The binder covered the exposed edge of a β-strand in a bacterial DUF1273 domain-containing protein, together with an adjoining patch of hydrophobic and basic side chains, the N-terminal helix and nearby loops. The binder, a 63-residue minibinder, paired a short strand with that edge and laid its second helix across the patch. Structures and effects on binding were all predicted, so they are plausible estimates rather than measurements.

Target sequence: MANEAELRLHRCCFTGHRPEKLNRSEVEIKKDLEGAILQAIDDGFVTFITGMARGVDIWAGEIILQLRKNNPNLHLIAASPYDGFESRWSADWQRRYKDILDQADLVRFVCNGYSKSCFQIRNEWMVNRSARVIAVYNGEPGGTRNTIEYAERNKVECFKI

Starting binder sequence: QRRAFRFRVRLRGRSDEEQRAAKRRVAEEVRAESGDDESDDEIEEREIDALMYRLFDNFSADQ

Predicted complex (target, then binder):
């Protein structure tokens, strides 16, 4: 019988700058993201936690759902900061968000609504349940750097791409 | 679009009845172990962790 400490060793979460802050093409980012996910799977990770933000989080969720078609043991957890997070996004991003929520094994709205801290609370919720963070990171300050620093303080390994 | 839940667990490969029974059992166990001074948020977090522990084990662990 596995316990939380053992299961946590097989969970990986994501963080990343919003696409407009990256000097890399979406195609390049997705390729690197899929490579890191495949490496995590090869390393024994089976559960992936996405924060549901536009860009890296949604791309990661979509990659996991595609990979899960041929590897049904993969689990996806959707950790959104609050219900309605997507409400002001374009129709395309809202549809992709909804598609991930509909297919995830666990959906968690971490906070009851927007607050100044809701994104960091969601990020810490994910890191606390993971043994690896895949981070799309360009060195700049912001939520991604804060999450990487949080993971490092808590001895959660960061794979920066 | 509005969601009716604060969290949701889906157990792929189980009937709706099996899923409801499993989730109910976990909720009862968490409530029975709750301290008198636990906040609603603390109880909910323990329930989520218990669901992940109990229910994902049934799908992710081989042994």
């Amino acid at each position: 019988m596995a316990n939380e400490a053992e299961l946590r060793l097989h969970r990986c979460c994501f963080t990343g700058h919003r696409p407009e802050k990256l000097n890399r093409s979406e195609v390049e980012i997705k390729k690197d993201l899929e490579g890191a996910i495949l490496q995590a799977i090869d390393d024994g990770f089976v559960t992936f936690i996405t924060g549901m933000a536009r860009g890296v989080d949604i791309w990661a969720g979509e990659i996991i759902l595609q990979l899960r078609k041929n590897n049904p043991n993969l689990h996806l957890i959707a950790a959104s900061p609050y219900d309605g997070f997507e409400s002001r996004w374009s129709a395309d991003w809202q549809r992709r968000y909804k598609d991930i929520l509909d297919q995830a094994d666990l959906v968690r709205f971490v906070c009851n609504g927007y607050s100044k801290s809701c994104f960091q609370i969601r990020n810490e919720w994910m890191v606390n349940r993971s043994a690896r963070v895949i981070a799309v990171y360009n060195g700049e300050p912001g939520g991604t750097r804060n999450t990487i620093e949080y993971a490092e303080r808590n001895k959660v390994e960061c794979f920066k791409i | 679009q509005r969601r009716a839940f604060r969290f949701r667990v889906r157990l792929r490969g189980r009937s709706d009845e099996e899923q409801r029974a499993a989730k109910r059992r976990v909720a009862e166990e968490v409530r029975a172990e709750s301290g008198d001074d636990e906040s609603d948020d603390e109880i909910e977090e323990r329930e989520i962790d218990a669901l992940m522990y109990r229910l994902f084990d049934n799908f992710s662990a081989d042994q």

Each design carried several swaps in the binder and was compared with the template, the best design up to that point, beginning with the starting sequence.

The first design, Q1E/F7M/E45K, was a poorer predicted binder and could not be placed reliably on the target. In the template, strand residue F7 rested on target L106 and R108, while helix residue E45 formed salt bridges with target R108 and R129 and a hydrogen bond with W125. A lysine facing those arginines was probably repelled, although the swaps were not separated.

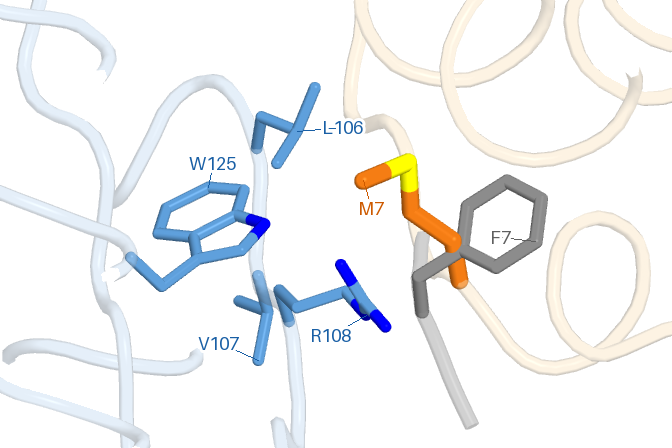
F7M beside target L106, V107, R108 and W125, with the old side chain in gray, the new one in orange and target residues in blue. In every panel, a dashed line is a polar contact in that particular model; the discussion ignores those that don't recur across predictions.

M52W/F56R/D57M gave a much poorer predicted binder, with no dependable pose. All three positions lay in the helix: M52 had nestled among target R11, I77, L106 and R129, F56 against I77 and D105, and D57 against L7. Tryptophan may have crowded the first site, and arginine put charge where an aromatic ring had covered a hydrophobic side chain.

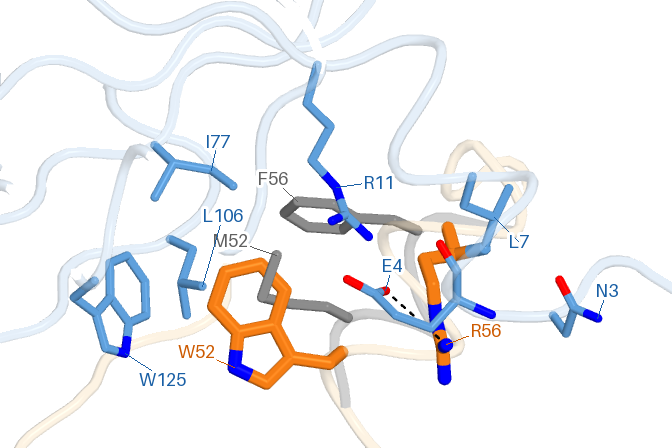
M52W and F56R with target L7, R11, I77, L106 and W125.

R6L/R10D/D57N was also a far poorer predicted binder, and its placement was uncertain. R6 and R10 flanked the binder's strand, pairing through their backbones with target F109 and D105 and hydrogen bonding to N112 and the D102 backbone, respectively. Leucine has no side-chain donor, and aspartate may have been repelled by the target's two aspartates.

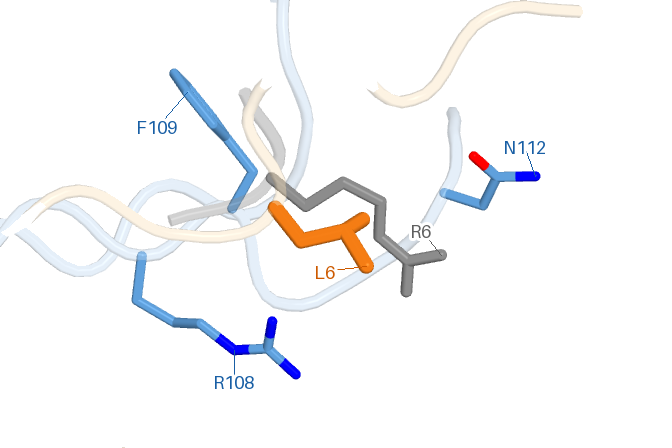
R6L with target R108, F109 and N112.

With R12K/I48M/Y53K, the design became a poorer predicted binder. In the loop after the strand, K12 kept the salt bridge to target D105 and the bonds to the P72 and L74 backbones, but packed on H75 instead of R68. M48 extended its reach from target R108 to L106 and W125. K53 retained only target L7, whereas tyrosine had also engaged A2 and N3, and binder F5 left target F109. With gains offsetting losses, the contacts did not single out a cause.

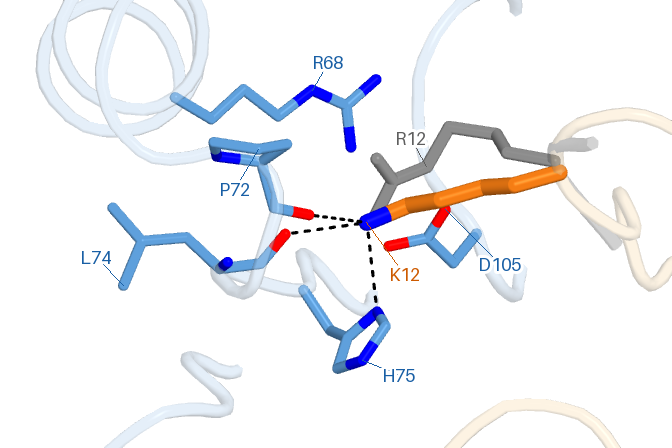
R12K with target R68, P72, L74, H75 and D105.

A far poorer predicted binder, lacking a settled pose, came from F5V/R6N/R12L. F5 had lain on target V107 and F109, which the smaller valine would cover less well. Asparagine shortened the reach of position 6 toward target N112, and leucine could not replace R12's salt bridge to target D105.

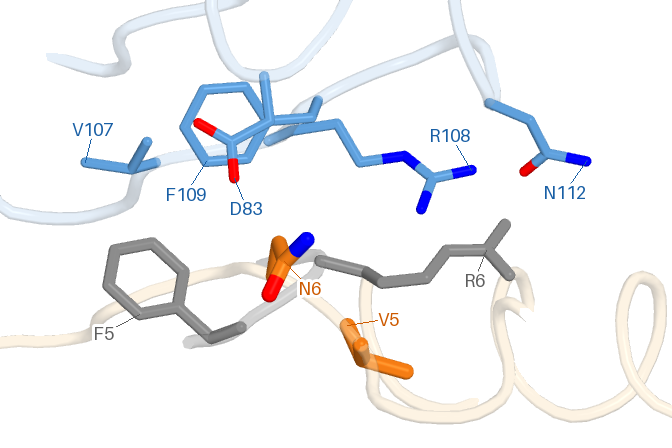
R6N and F5V with target V107, R108, F109 and N112.

F7W/R12Y/E44W made a much poorer predicted binder that found no reliable position. It removed the charges behind two salt bridges, from R12 to target D105 and from E44 to target R108. Tryptophans at 7 and 44 may also have competed for space around that arginine.

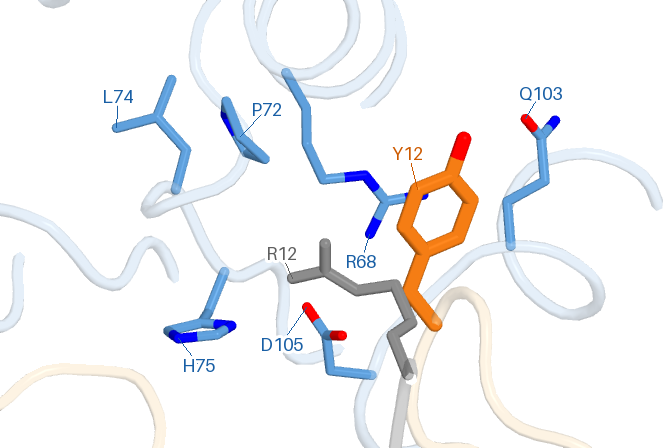
R12Y with target R68, P72, L74, H75 and D105.

M52I/Y53R/F59E yielded a better predicted binder and became the template. I52 stayed on target R11, I77 and L106 and exchanged R129 for W125. R53 kept target L7 and gained a salt bridge with E4, while E59 lay against target N73 rather than H75. Binder V9 now touched target L106, and binder L55 reached H75 and I77. The helix may have seated more snugly around the compact, branched isoleucine, but no swap could be credited alone.

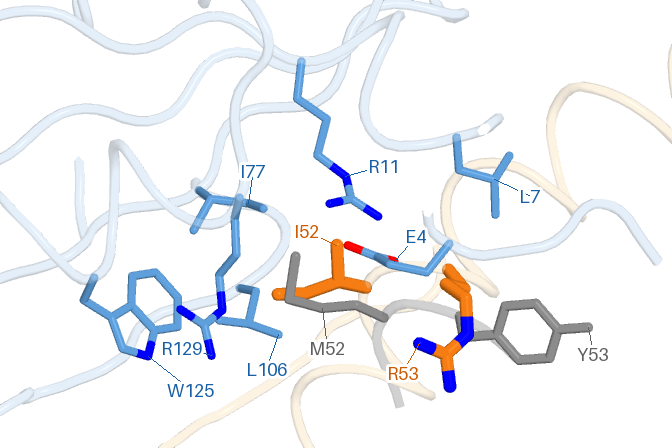
M52I and Y53R with target E4, L7, R11, I77, L106 and W125.

F7Y/D57G/N58G was a poorer predicted binder than this new template. Y7 lay on target R108 as phenylalanine had, but G57 lost the aspartate's contact with target M1. The R53 salt bridge also disappeared, as did the packing of L55 on target H75 and I77. Two consecutive glycines plausibly loosened the end of the helix.

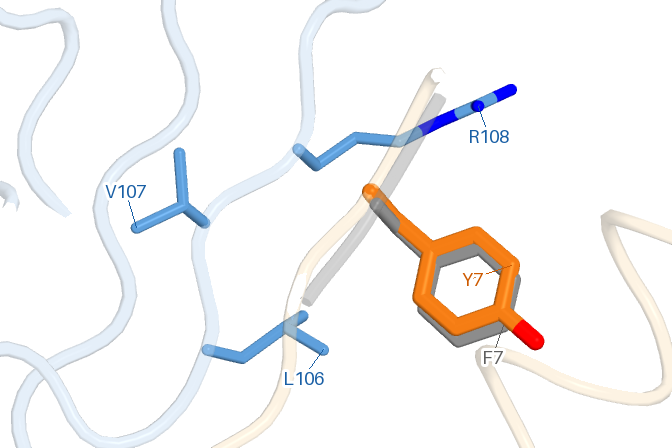
F7Y with target L106, V107 and R108.

F5P/R8K/R53E proved a comparable predicted binder, although its pose shifted, and the template was kept. P5 gave up contacts with target R108 and V110. K8 kept its backbone pairing with target V107 but lost the bond to L101, and E53 remained on target L7 despite facing the like-charged E4. Binder I52 and L55 lost some packing, perhaps offset by new hydrogen bonds from binder R6 to target residues 108–110.

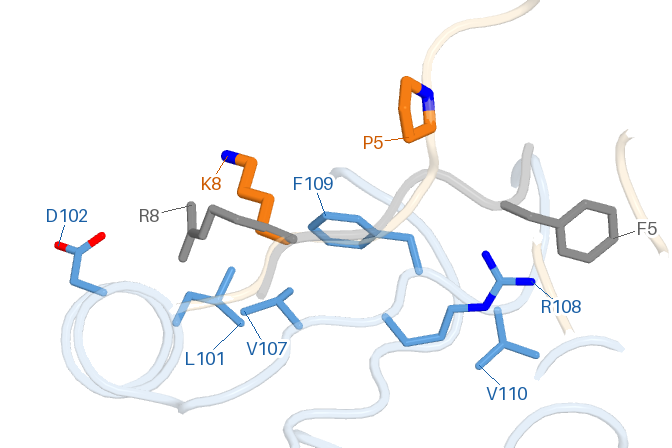
R8K and F5P with target L101, V107, R108, F109 and V110.

R10W/E45K/R53L was a far poorer predicted binder, with no trustworthy pose. Lysine again replaced the glutamate that bridged target R108 and R129, a likely liability. Tryptophan added bulk where the binder's backbone paired with target D105. L53 could not bridge to target E4, but the preceding design had tolerated that loss.

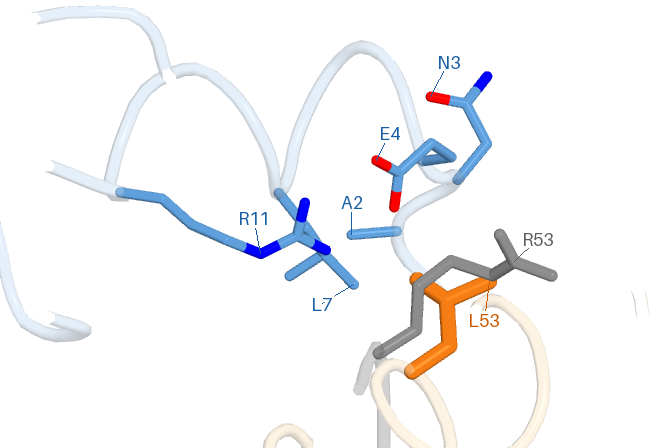
R53L with target A2, N3, E4, L7 and R11.

F5Y/R12D/E59Q likewise produced a much poorer predicted binder, in an altered pose. D12 lost all of the arginine's steady contacts, possibly because target D105 repelled it. Y5 only grazed target F109, and Q59 left N73. Binder F56 settled on target H75, I77 and D105, while I52 and L55 shed packing.

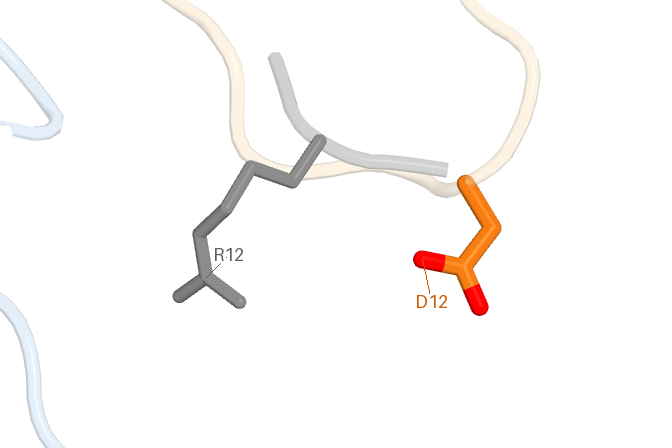
R12D, with the template laid onto the new pose and no target residue near enough to be drawn.

S34A/E47I/I48V was a better predicted binder and took over as the template. V48 covered target L106 and R108 just as isoleucine had, and positions 34 and 47 made no lasting contact before or after. Binder R6 gained hydrogen bonds to target residues 108–110, while R8 lost its bond to target L101. The swapped residues' contacts did not explain the improvement, which may have arisen within the binder's fold.

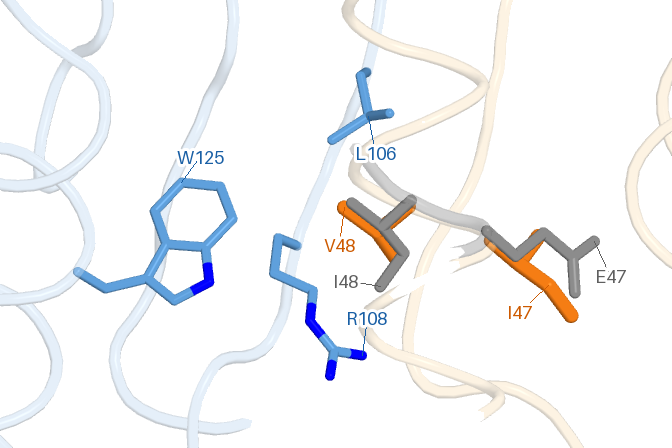
I48V and E47I with target L106, R108 and W125.

E45I/V48R/L51I resulted in a far poorer predicted binder whose pose was unresolved. Isoleucine removed the charge with which E45 held target R108 and R129, and arginine at 48 put positive charge beside target R108 and L106. L51 had only brushed target L106 and seemed a less likely cause.

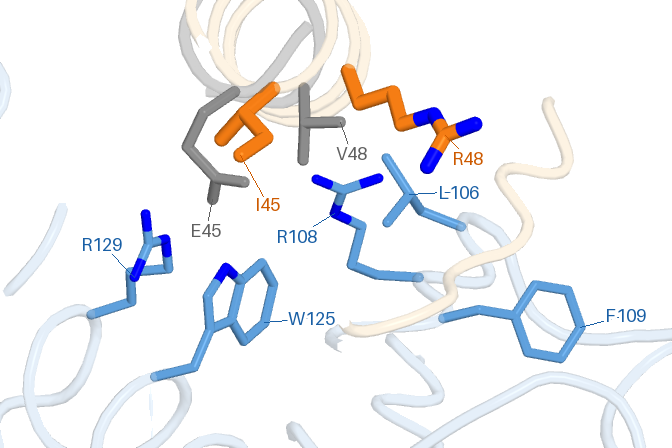
E45I and V48R, laid onto the template's pose, with target L106, R108, W125 and R129.

R8K/R53E/L55F was neither a better nor a poorer predicted binder. K8 kept its backbone bond to target V107 but lost packing there and on F109, and E53 again held target L7 without the salt bridge. F55 scarcely reached target H75, where leucine had packed on H75 and D105. Binder I52 and F56 also lost contacts, perhaps balanced by R10 engaging target L101, D102 and A104.

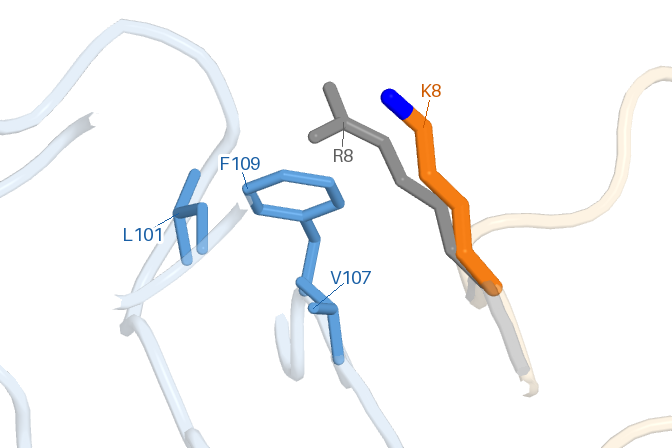
R8K with target L101, V107 and F109.

A4P/R8K/N58G gave a predicted binder on a par with the template, which was retained. Positions 4 and 58 had no steady target contact in either form. K8 once more preserved the pairing with target V107 while losing side-chain packing, suggesting that the backbone mattered most there.

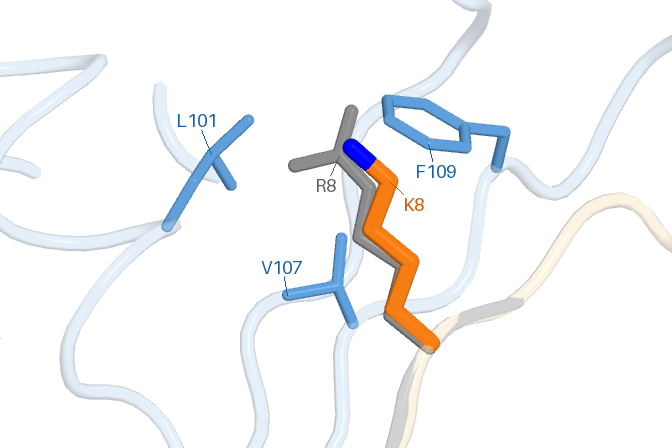
R8K beside target L101, V107 and F109.

R6S/D49P/L51M was a much poorer predicted binder and could not be positioned with confidence. R6 had run along target residues 108–112, making hydrogen bonds and packing that serine would be too short to reproduce fully. Proline removed D49's salt bridge with target R129 and probably distorted the helix, whereas position 51 had been marginal to the interface.

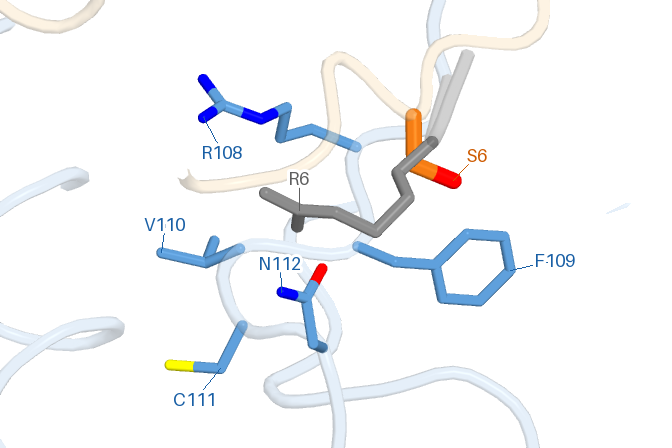
R6S with target R108, F109, V110, C111 and N112.

The best design overall carried S34A/E47I/I48V/M52I/Y53R/F59E. It was a far better predicted binder than the starting sequence, with a confidently modelled interface.

Final binder sequence: QRRAFRFRVRLRGRSDEEQRAAKRRVAEEVRAEAGDDESDDEIEERIVDALIRRLFDNESADQ

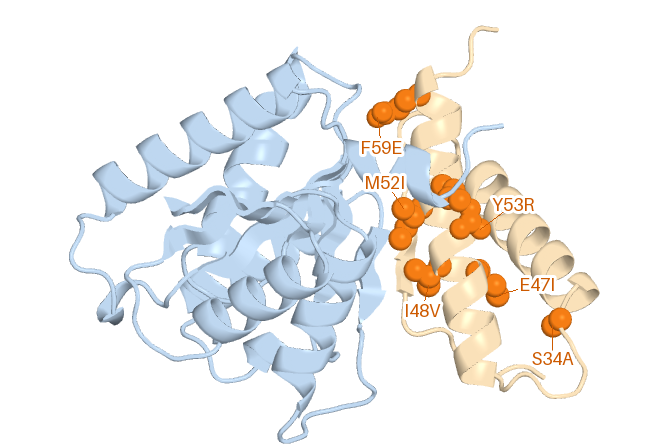
The final complex, with the target in pale blue, the binder in pale orange and side chains that differ from the start as orange spheres.

Although no swap was tested alone, the predictions favored a binder whose backbone at 6, 8 and 10 paired with target F109, V107 and D105. They favored arginine at both ends of this segment, with R6 along target residues 108–112 and R12 between target D105 and the P72–L74 loop. On the helix, they favored acidic residues at 44, 45 and 49 facing target R108 and R129, and compact hydrophobic residues at 48 and 52 over target L106, I77 and W125, supported by binder F7, L55 and F56. Lysine was tolerated at 8, and either charge at 53. The predictions disfavored designs that replaced R6, R12 or E45, put positive charge near the target's arginines, introduced tryptophan into the interface, or placed proline or consecutive glycines in the binding helix.